The site on this SnoaL-like domain protein from Gammaproteobacteria posed a problem of mixed chemistry. Methionines, leucines and alanines lay among charged side chains, mostly glutamates, so a binder had to cover the greasy patches without stranding a charge away from water.

The target sequence was: MTDQIDTADHILELERMTSRLLATGDVDKMMEYMAEDVKLLNPGMELLVGNHHEKEGLEAARDTEGLDMSFQPTGAEISSSGDMAFAYGEISMKLPDGSQQTEKYVTIWRKKHGKWQVVLQARNANE

The starting binder, a nanobody, was: DVQLVESGGGLVQPGGSLRLSCAASESYFFMFTMAWYRQGPGEQRELVAVIRPGGRADYADSVKGRFTISRDNAKNMVYLLMSNLRPEDTAVYYCNREDSEPWGQGTQVTVSS

Here is the predicted structure of the unmutated complex.
Amino acid sequence: MTDQIDTADHILELERMTSRLLATGDVDKMMEYMAEDVKLLNPGMELLVGNHHEKEGLEAARDTEGLDMSFQPTGAEISSSGDMAFAYGEISMKLPDGSQQTEKYVTIWRKKHGKWQVVLQARNANE
Amino acid sequence: DVQLVESGGGLVQPGGSLRLSCAASESYFFMFTMAWYRQGPGEQRELVAVIRPGGRADYADSVKGRFTISRDNAKNMVYLLMSNLRPEDTAVYYCNREDSEPWGQGTQVTVSS
């Protein structure tokens, strides 16, 4: 491949790809995009550090009967140096009792050794 | 607001069994590490068992091998199966998220001959 400059569209492609991994329940492939020390700011929780927390959460969500979770990226911006970016969007959940919850989110991506990984993820409930 | 309702306590003889239940009214229940605590007469509240979102559990040494914590994420339930009960297990038992502020009323367990 020729040299290329990463753009905000590339970050959106990463977000769309991870959205598809969530939809198929492929937690192991999702974890390839999570930094070992990822910071997770989840609704109603204290700060969590470590990708094992994300893996546990993703597996619990996948394995909870009646729970359906999806996200859709809205936009992204990339730093002038091309090694940091953020993306943001919306999350929809159907809970086991049939109720709906919506959130907005931001992910912070960092490129190291040619590889993009999420270093921070924040979710904020709309209600 | 999060509400936690403990139930299933009672009076049992030494060596007996009880199953405690905890019903949570938390929309994000499946994401939280849940725990059982207990407080004996004149004692501080102590951690008994924890269970992670995926079901991995850890126990205080005093109950290991006798108590089993479990959860049902679809029903927002946490359970504590207590076996081979001893008088030292007499306490009010509380269910909570590991770092939640509000405590419920708990459920009394009394082990007496």

All structures and binding changes described here were computed, and none was measured. Numbering runs sequentially along each chain, without an antibody scheme.

At the outset, the binder's CDR1 loop supplied most of the hydrophobic contact, through Tyr28, Phe30, Met31 and Phe32. Arg52 in CDR2 formed a salt bridge with target Glu56, Arg97 in CDR3 reached the target's backbone, and framework Asn73 rested on target Thr64. Each step made one replacement in the reference, meaning the best design so far, and was judged against it.

## Step 1: Phe32→Val

Phe32 in CDR1 lay against target Met45. Replacing it with valine was predicted to diminish binding. Val32 made no lasting contact, although binder Met31 gained one with target Arg123. The short, branched side chain probably could not reach the methionine as the ring had. The starting design remained the reference.

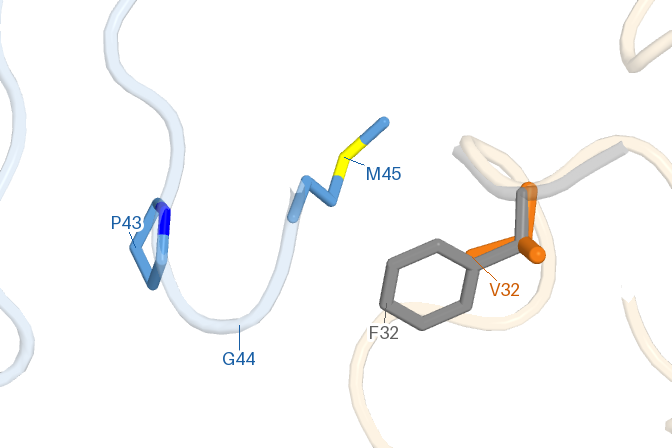
Phe32→Val is shown with the old side chain in gray, the new one in orange, and target Pro43, Gly44 and Met45 in blue. Throughout, dashed lines are the polar contacts of just the one model drawn; a bond that most other predictions lack is treated as absent in the text.

## Step 2: Gly54→Tyr

Gly54 in CDR2 only grazed target Ala60. With tyrosine there, predicted affinity was far lower, and the replacement was dropped. The complex could not be modelled reliably, so the reason is an inference: a large ring may not have fitted so near the target's helix.

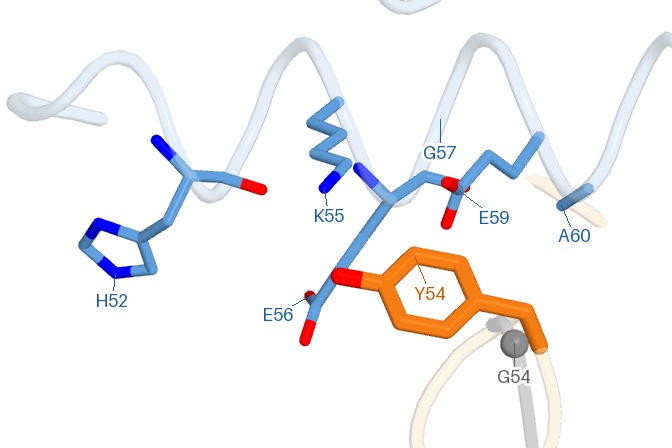
Gly54→Tyr is laid onto the reference pose beside target Lys55, Glu56, Glu59 and Ala60.

## Step 3: Asp99→Arg

Asp99 in CDR3 had no stable contact with the target. Reversing its charge was expected to leave affinity about the same. Arg99 found no partner either, suggesting that this position lay outside the working interface. Elsewhere, binder Pro53 met target Glu56 and binder Ala74 met target Glu65, without evident benefit. Aspartate was retained.

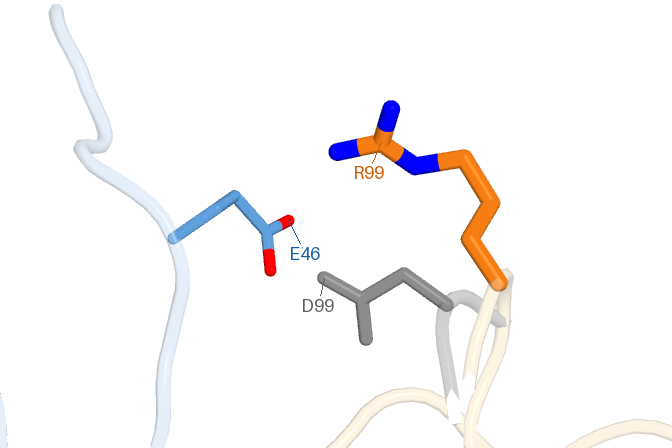
Asp99→Arg is shown with target Glu46.

## Step 4: Tyr28→Leu

Tyr28 in CDR1 sat against target Pro43, Met93 and Glu103, and hydrogen-bonded to that glutamate. Leucine in its place was expected to hurt. It kept only the Met93 contact, and binder Met31 lost touch with target Met45. Hydrophobicity alone apparently could not stand in for a broad ring with a polar tip, so tyrosine stayed.

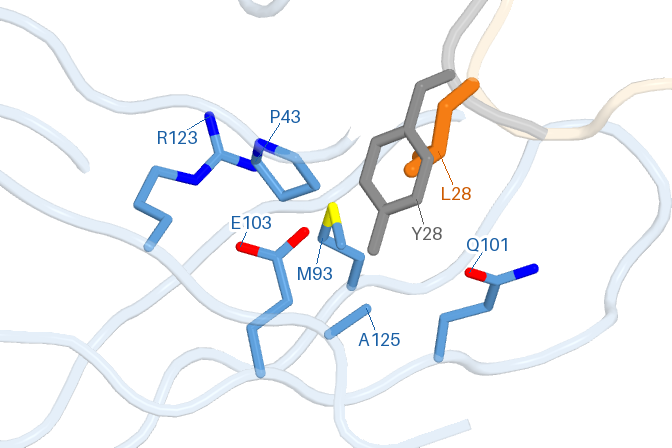
Tyr28→Leu is shown among target Pro43, Met93, Glu103 and Arg123.

## Step 5: Arg97→Tyr

Arg97 in CDR3 hydrogen-bonded to the backbone of target Gly44. Tyrosine was predicted to diminish binding sharply and was not kept. No trustworthy arrangement of the two proteins emerged. Arginine's long, flexible side chain suits donation to a backbone carbonyl, and a rigid phenol plausibly could not reproduce that geometry.

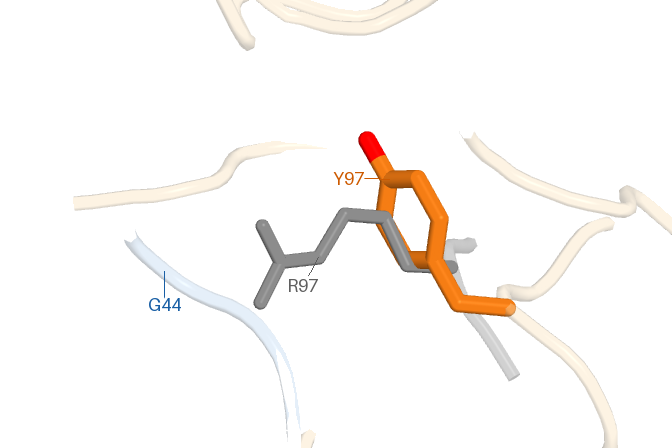
Arg97→Tyr is shown next to target Gly44.

## Step 6: Ser27→Trp

Ser27 in CDR1 brushed target Leu95 and Gln101. Tryptophan was expected to reduce affinity greatly, so serine remained. The variant's placement was too uncertain to read contacts from. The indole may have crowded this edge of the site or disturbed the loop that presented the binder's neighbouring Tyr28.

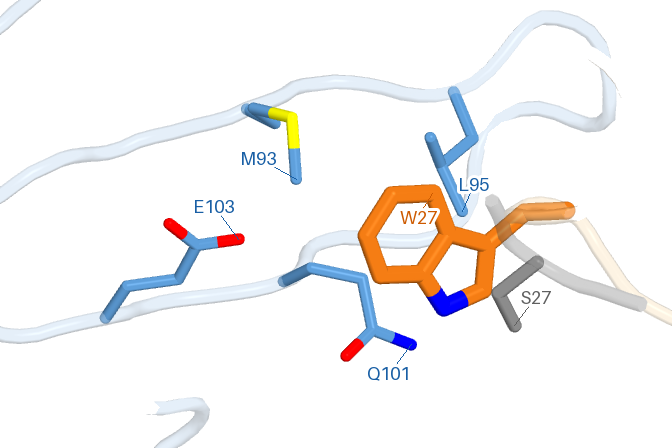
Ser27→Trp is overlaid on the reference pose with target Met93, Leu95, Gln101 and Glu103.

## Step 7: Thr33→Asp

Thr33, at the end of CDR1, made no persistent contact with the target. Predicted affinity was much lower with aspartate, and no dependable complex was obtained. The contacts did not explain this loss, though a new charge might have unsettled the binder's own loop. The reference kept threonine.

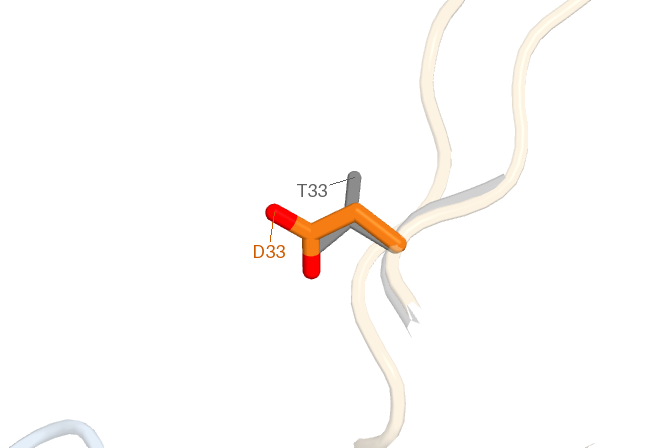
Thr33→Asp is laid onto the reference pose, with no target residue close enough to draw.

## Step 8: Tyr28→Glu

This replacement put an acid in place of the binder ring that touched target Pro43 and Met93 and hydrogen-bonded to Glu103. It was expected to reduce affinity. Glu28 still touched Met93 and formed a salt bridge with target Arg123, but it also sat near the negative charge of Glu103. That repulsion and the loss of the ring's contacts probably outweighed the new ion pair. Tyrosine again stayed.

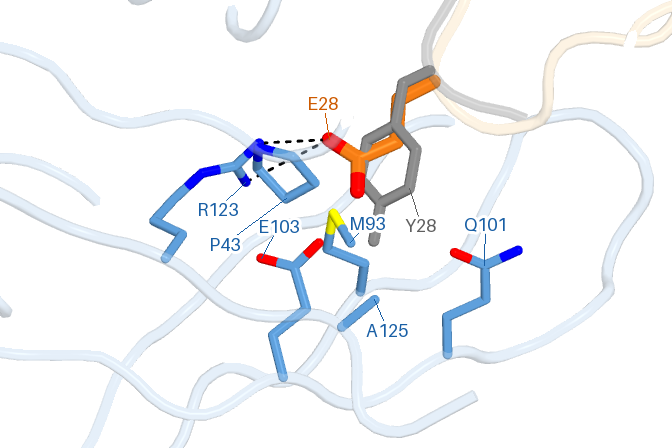
Tyr28→Glu is shown with target Pro43, Met93, Glu103 and Arg123.

## Step 9: Phe32→Glu

Here glutamate replaced the CDR1 ring that rested on target Met45. The change was expected to hurt badly and was discarded. The binder could not be placed with any certainty. Taken with the valine result, this suggested that Met45 needed a large nonpolar partner, and that a charged one suited it even less than a small one.

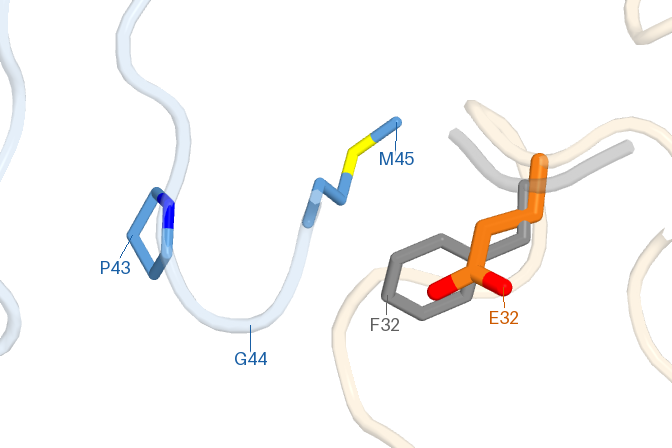
Phe32→Glu is shown beside target Pro43, Gly44 and Met45.

## Step 10: Pro53→Lys

Pro53 in CDR2 made glancing contact with target Glu56 and Ala60. Lysine was predicted to diminish binding severely, despite the nearby acid, and gave no reliable binding geometry. Proline may have held the turn in shape, or lysine may have been too long for the space. Proline was retained.

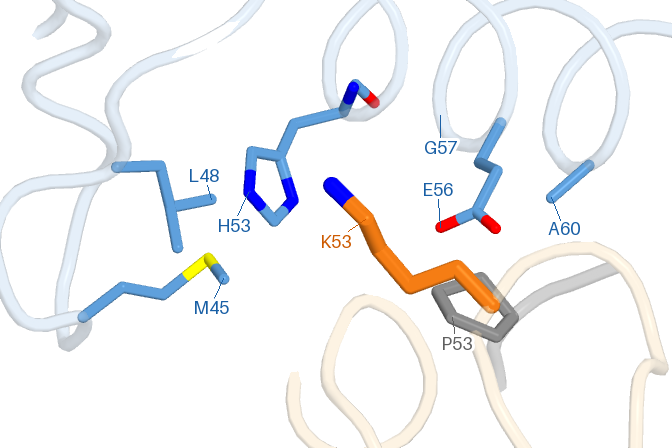
Pro53→Lys is superimposed on the reference pose near target Met45, Glu56 and Ala60.

## Step 11: Gly54→Arg

Arginine was next tried at the CDR2 glycine that skimmed target Ala60. Predicted affinity fell far below that of the reference, which stood unchanged. The model settled on no convincing complex. Although the target's helix offered glutamates, arginine fared as tyrosine had, which pointed to bulk as the shared difficulty.

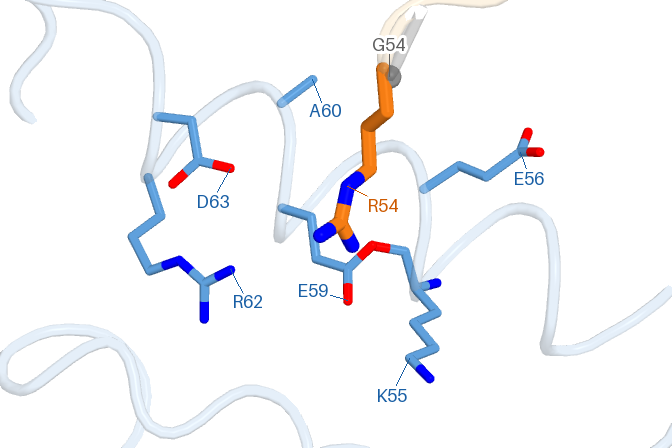
Gly54→Arg is laid onto the reference pose alongside target Glu56, Glu59, Ala60 and Asp63.

## Step 12: Met31→Glu

Met31 in CDR1 leaned on target Met45. Glutamate in its place was predicted to boost binding, and this design became the reference. Glu31 exchanged the methionine contact for a salt bridge with target Arg123. Binder Phe30 also gained contact with target Met93, and binder Ala74 with target Glu65. Glu28 had reached the same arginine, but position 31 probably offered a better approach, since it spared Tyr28 and brought no close repulsion from target Glu103.

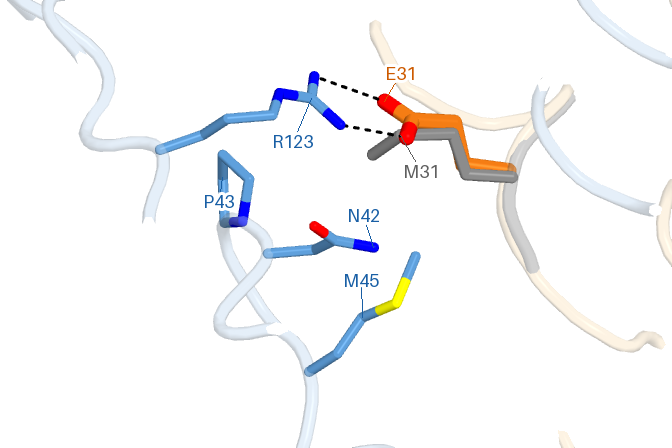
Met31→Glu is shown with target Asn42, Pro43, Met45 and Arg123.

## Step 13: Glu31→Tyr

The binder's Glu31, paired with target Arg123, was replaced by tyrosine. This was expected to reduce affinity steeply, so glutamate stayed. No contacts could be assigned with confidence. A neutral ring could not preserve the salt bridge, and it may also have been harder to accommodate than the original, flexible methionine.

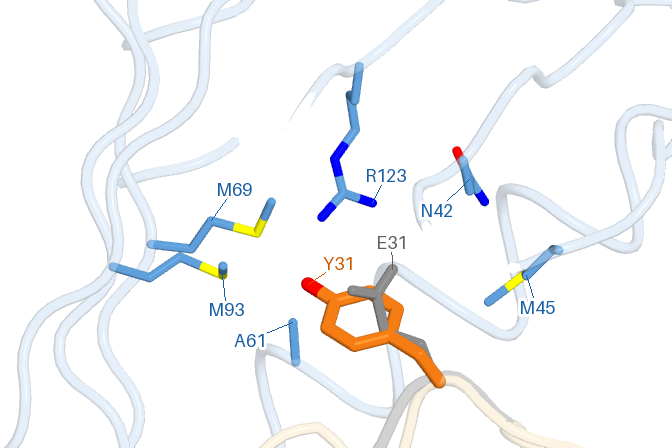
Glu31→Tyr is overlaid on the reference pose among target Asn42, Met45, Met93 and Arg123.

## Step 14: Ser100→Gly

Ser100 in CDR3 had no regular partner on the target. With glycine, predicted affinity was essentially unchanged, and the position still made no stable contact. Binder Phe32 picked up target Gly44, binder Asp99 came near the like charge of target Glu46, and binder Ala74 lost target Glu65. These shifts presumably cancelled or mattered little, and serine was kept.

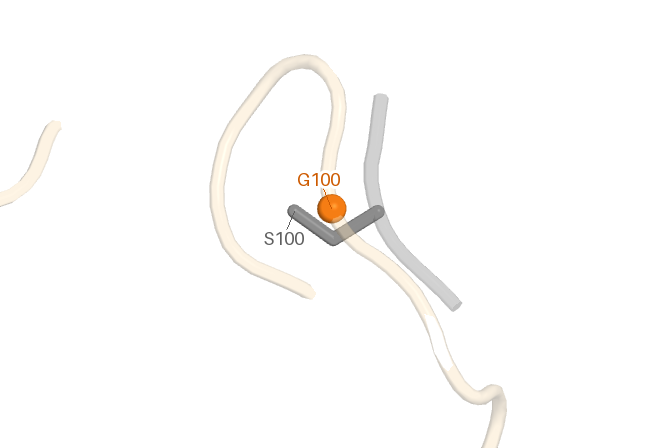
Ser100→Gly is shown with no target residue near enough to draw.

## Step 15: Glu31→Arg

This replacement reversed the charge on the binder's side of the salt bridge to target Arg123. It was expected to hurt greatly and was set aside. The modelled complex was unreliable, but the likely cause was that an attraction had become a repulsion between arginines. Of the residues tried at position 31, only glutamate complemented the target's charge.

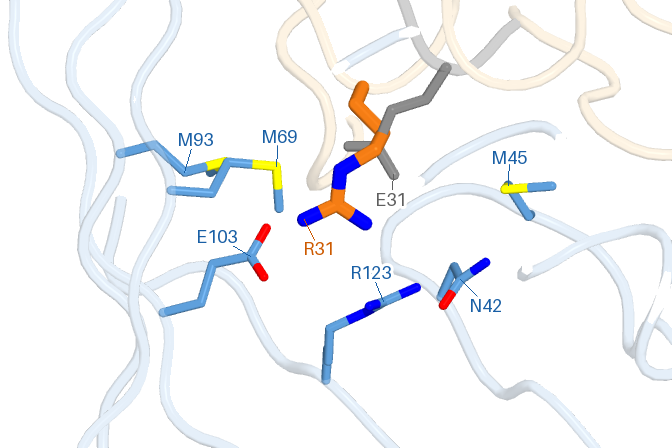
Glu31→Arg is shown with target Met45, Met93, Glu103 and Arg123.

## Step 16: Gly54→Ala

In the reference, binder Gly54 lightly touched target Glu56 and Ala60. Alanine was expected to enhance affinity and was carried forward. Ala54 nestled against Glu56 and made a backbone hydrogen bond to it. Binder Pro53 and Arg56 also closed onto that glutamate, although Arg56 came near the like charge of target Lys55. A methyl group probably fitted where tyrosine and arginine had been too large, and it may have steadied the loop by limiting backbone freedom.

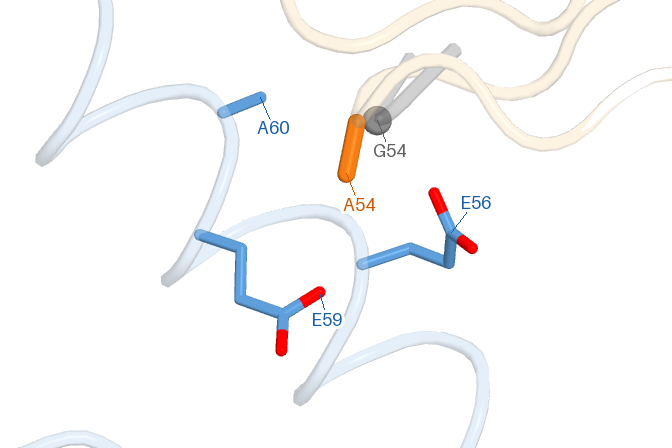
Gly54→Ala is shown beside target Glu56, Glu59 and Ala60.

## The resulting design

The best design carried Met31→Glu and Gly54→Ala: DVQLVESGGGLVQPGGSLRLSCAASESYFFEFTMAWYRQGPGEQRELVAVIRPAGRADYADSVKGRFTISRDNAKNMVYLLMSNLRPEDTAVYYCNREDSEPWGQGTQVTVSS

Its predicted affinity was far higher than that of the start, and its interface was modelled with confidence. Binder Arg56 now formed salt bridges with target Glu56 and Glu59, while binder Arg52 still touched Glu56 but without its original salt bridge.

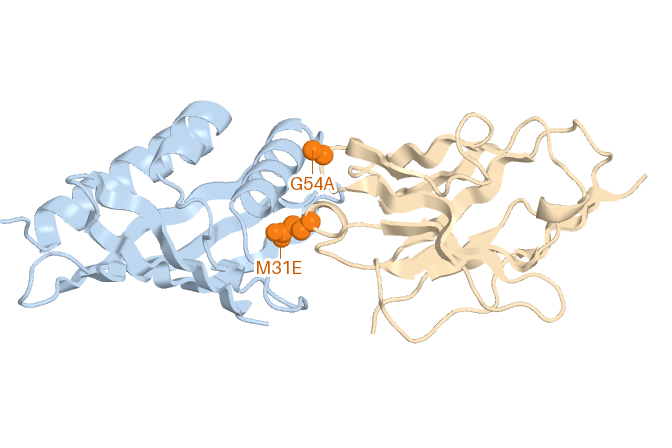
The whole final complex is shown with the target in pale blue, the binder in pale orange, and the side chains of Glu31 and Ala54 as orange spheres.

## What the target wanted

In the binder's CDR1, the predictions favored aromatic residues around a well-placed acid. Tyr28 covered target Pro43 and Met93 while hydrogen-bonding to Glu103, Phe32 covered target Met45, and Glu31 paired with target Arg123. Binder Phe30 lay across target Ala60, Ala61, Leu67 and Met93, although it was never varied. In CDR2 they favored compact residues, Pro53 and Ala54, flanked by arginines facing the target's acidic helix. In CDR3 they favored Arg97 for its bond to the backbone of target Gly44, while the replacements at binder positions 99 and 100 made little difference.

The changes to avoid in the binder, by the same predictions, were bulky side chains at 27, 53 or 54, loss of the ring at 28 or 32, tyrosine at 97, aspartate at 33, and an aromatic or positive residue at 31. A nearby opposite charge was not enough to justify a replacement: an added charge was expected to help only where it reached its partner and left the aromatic packing intact.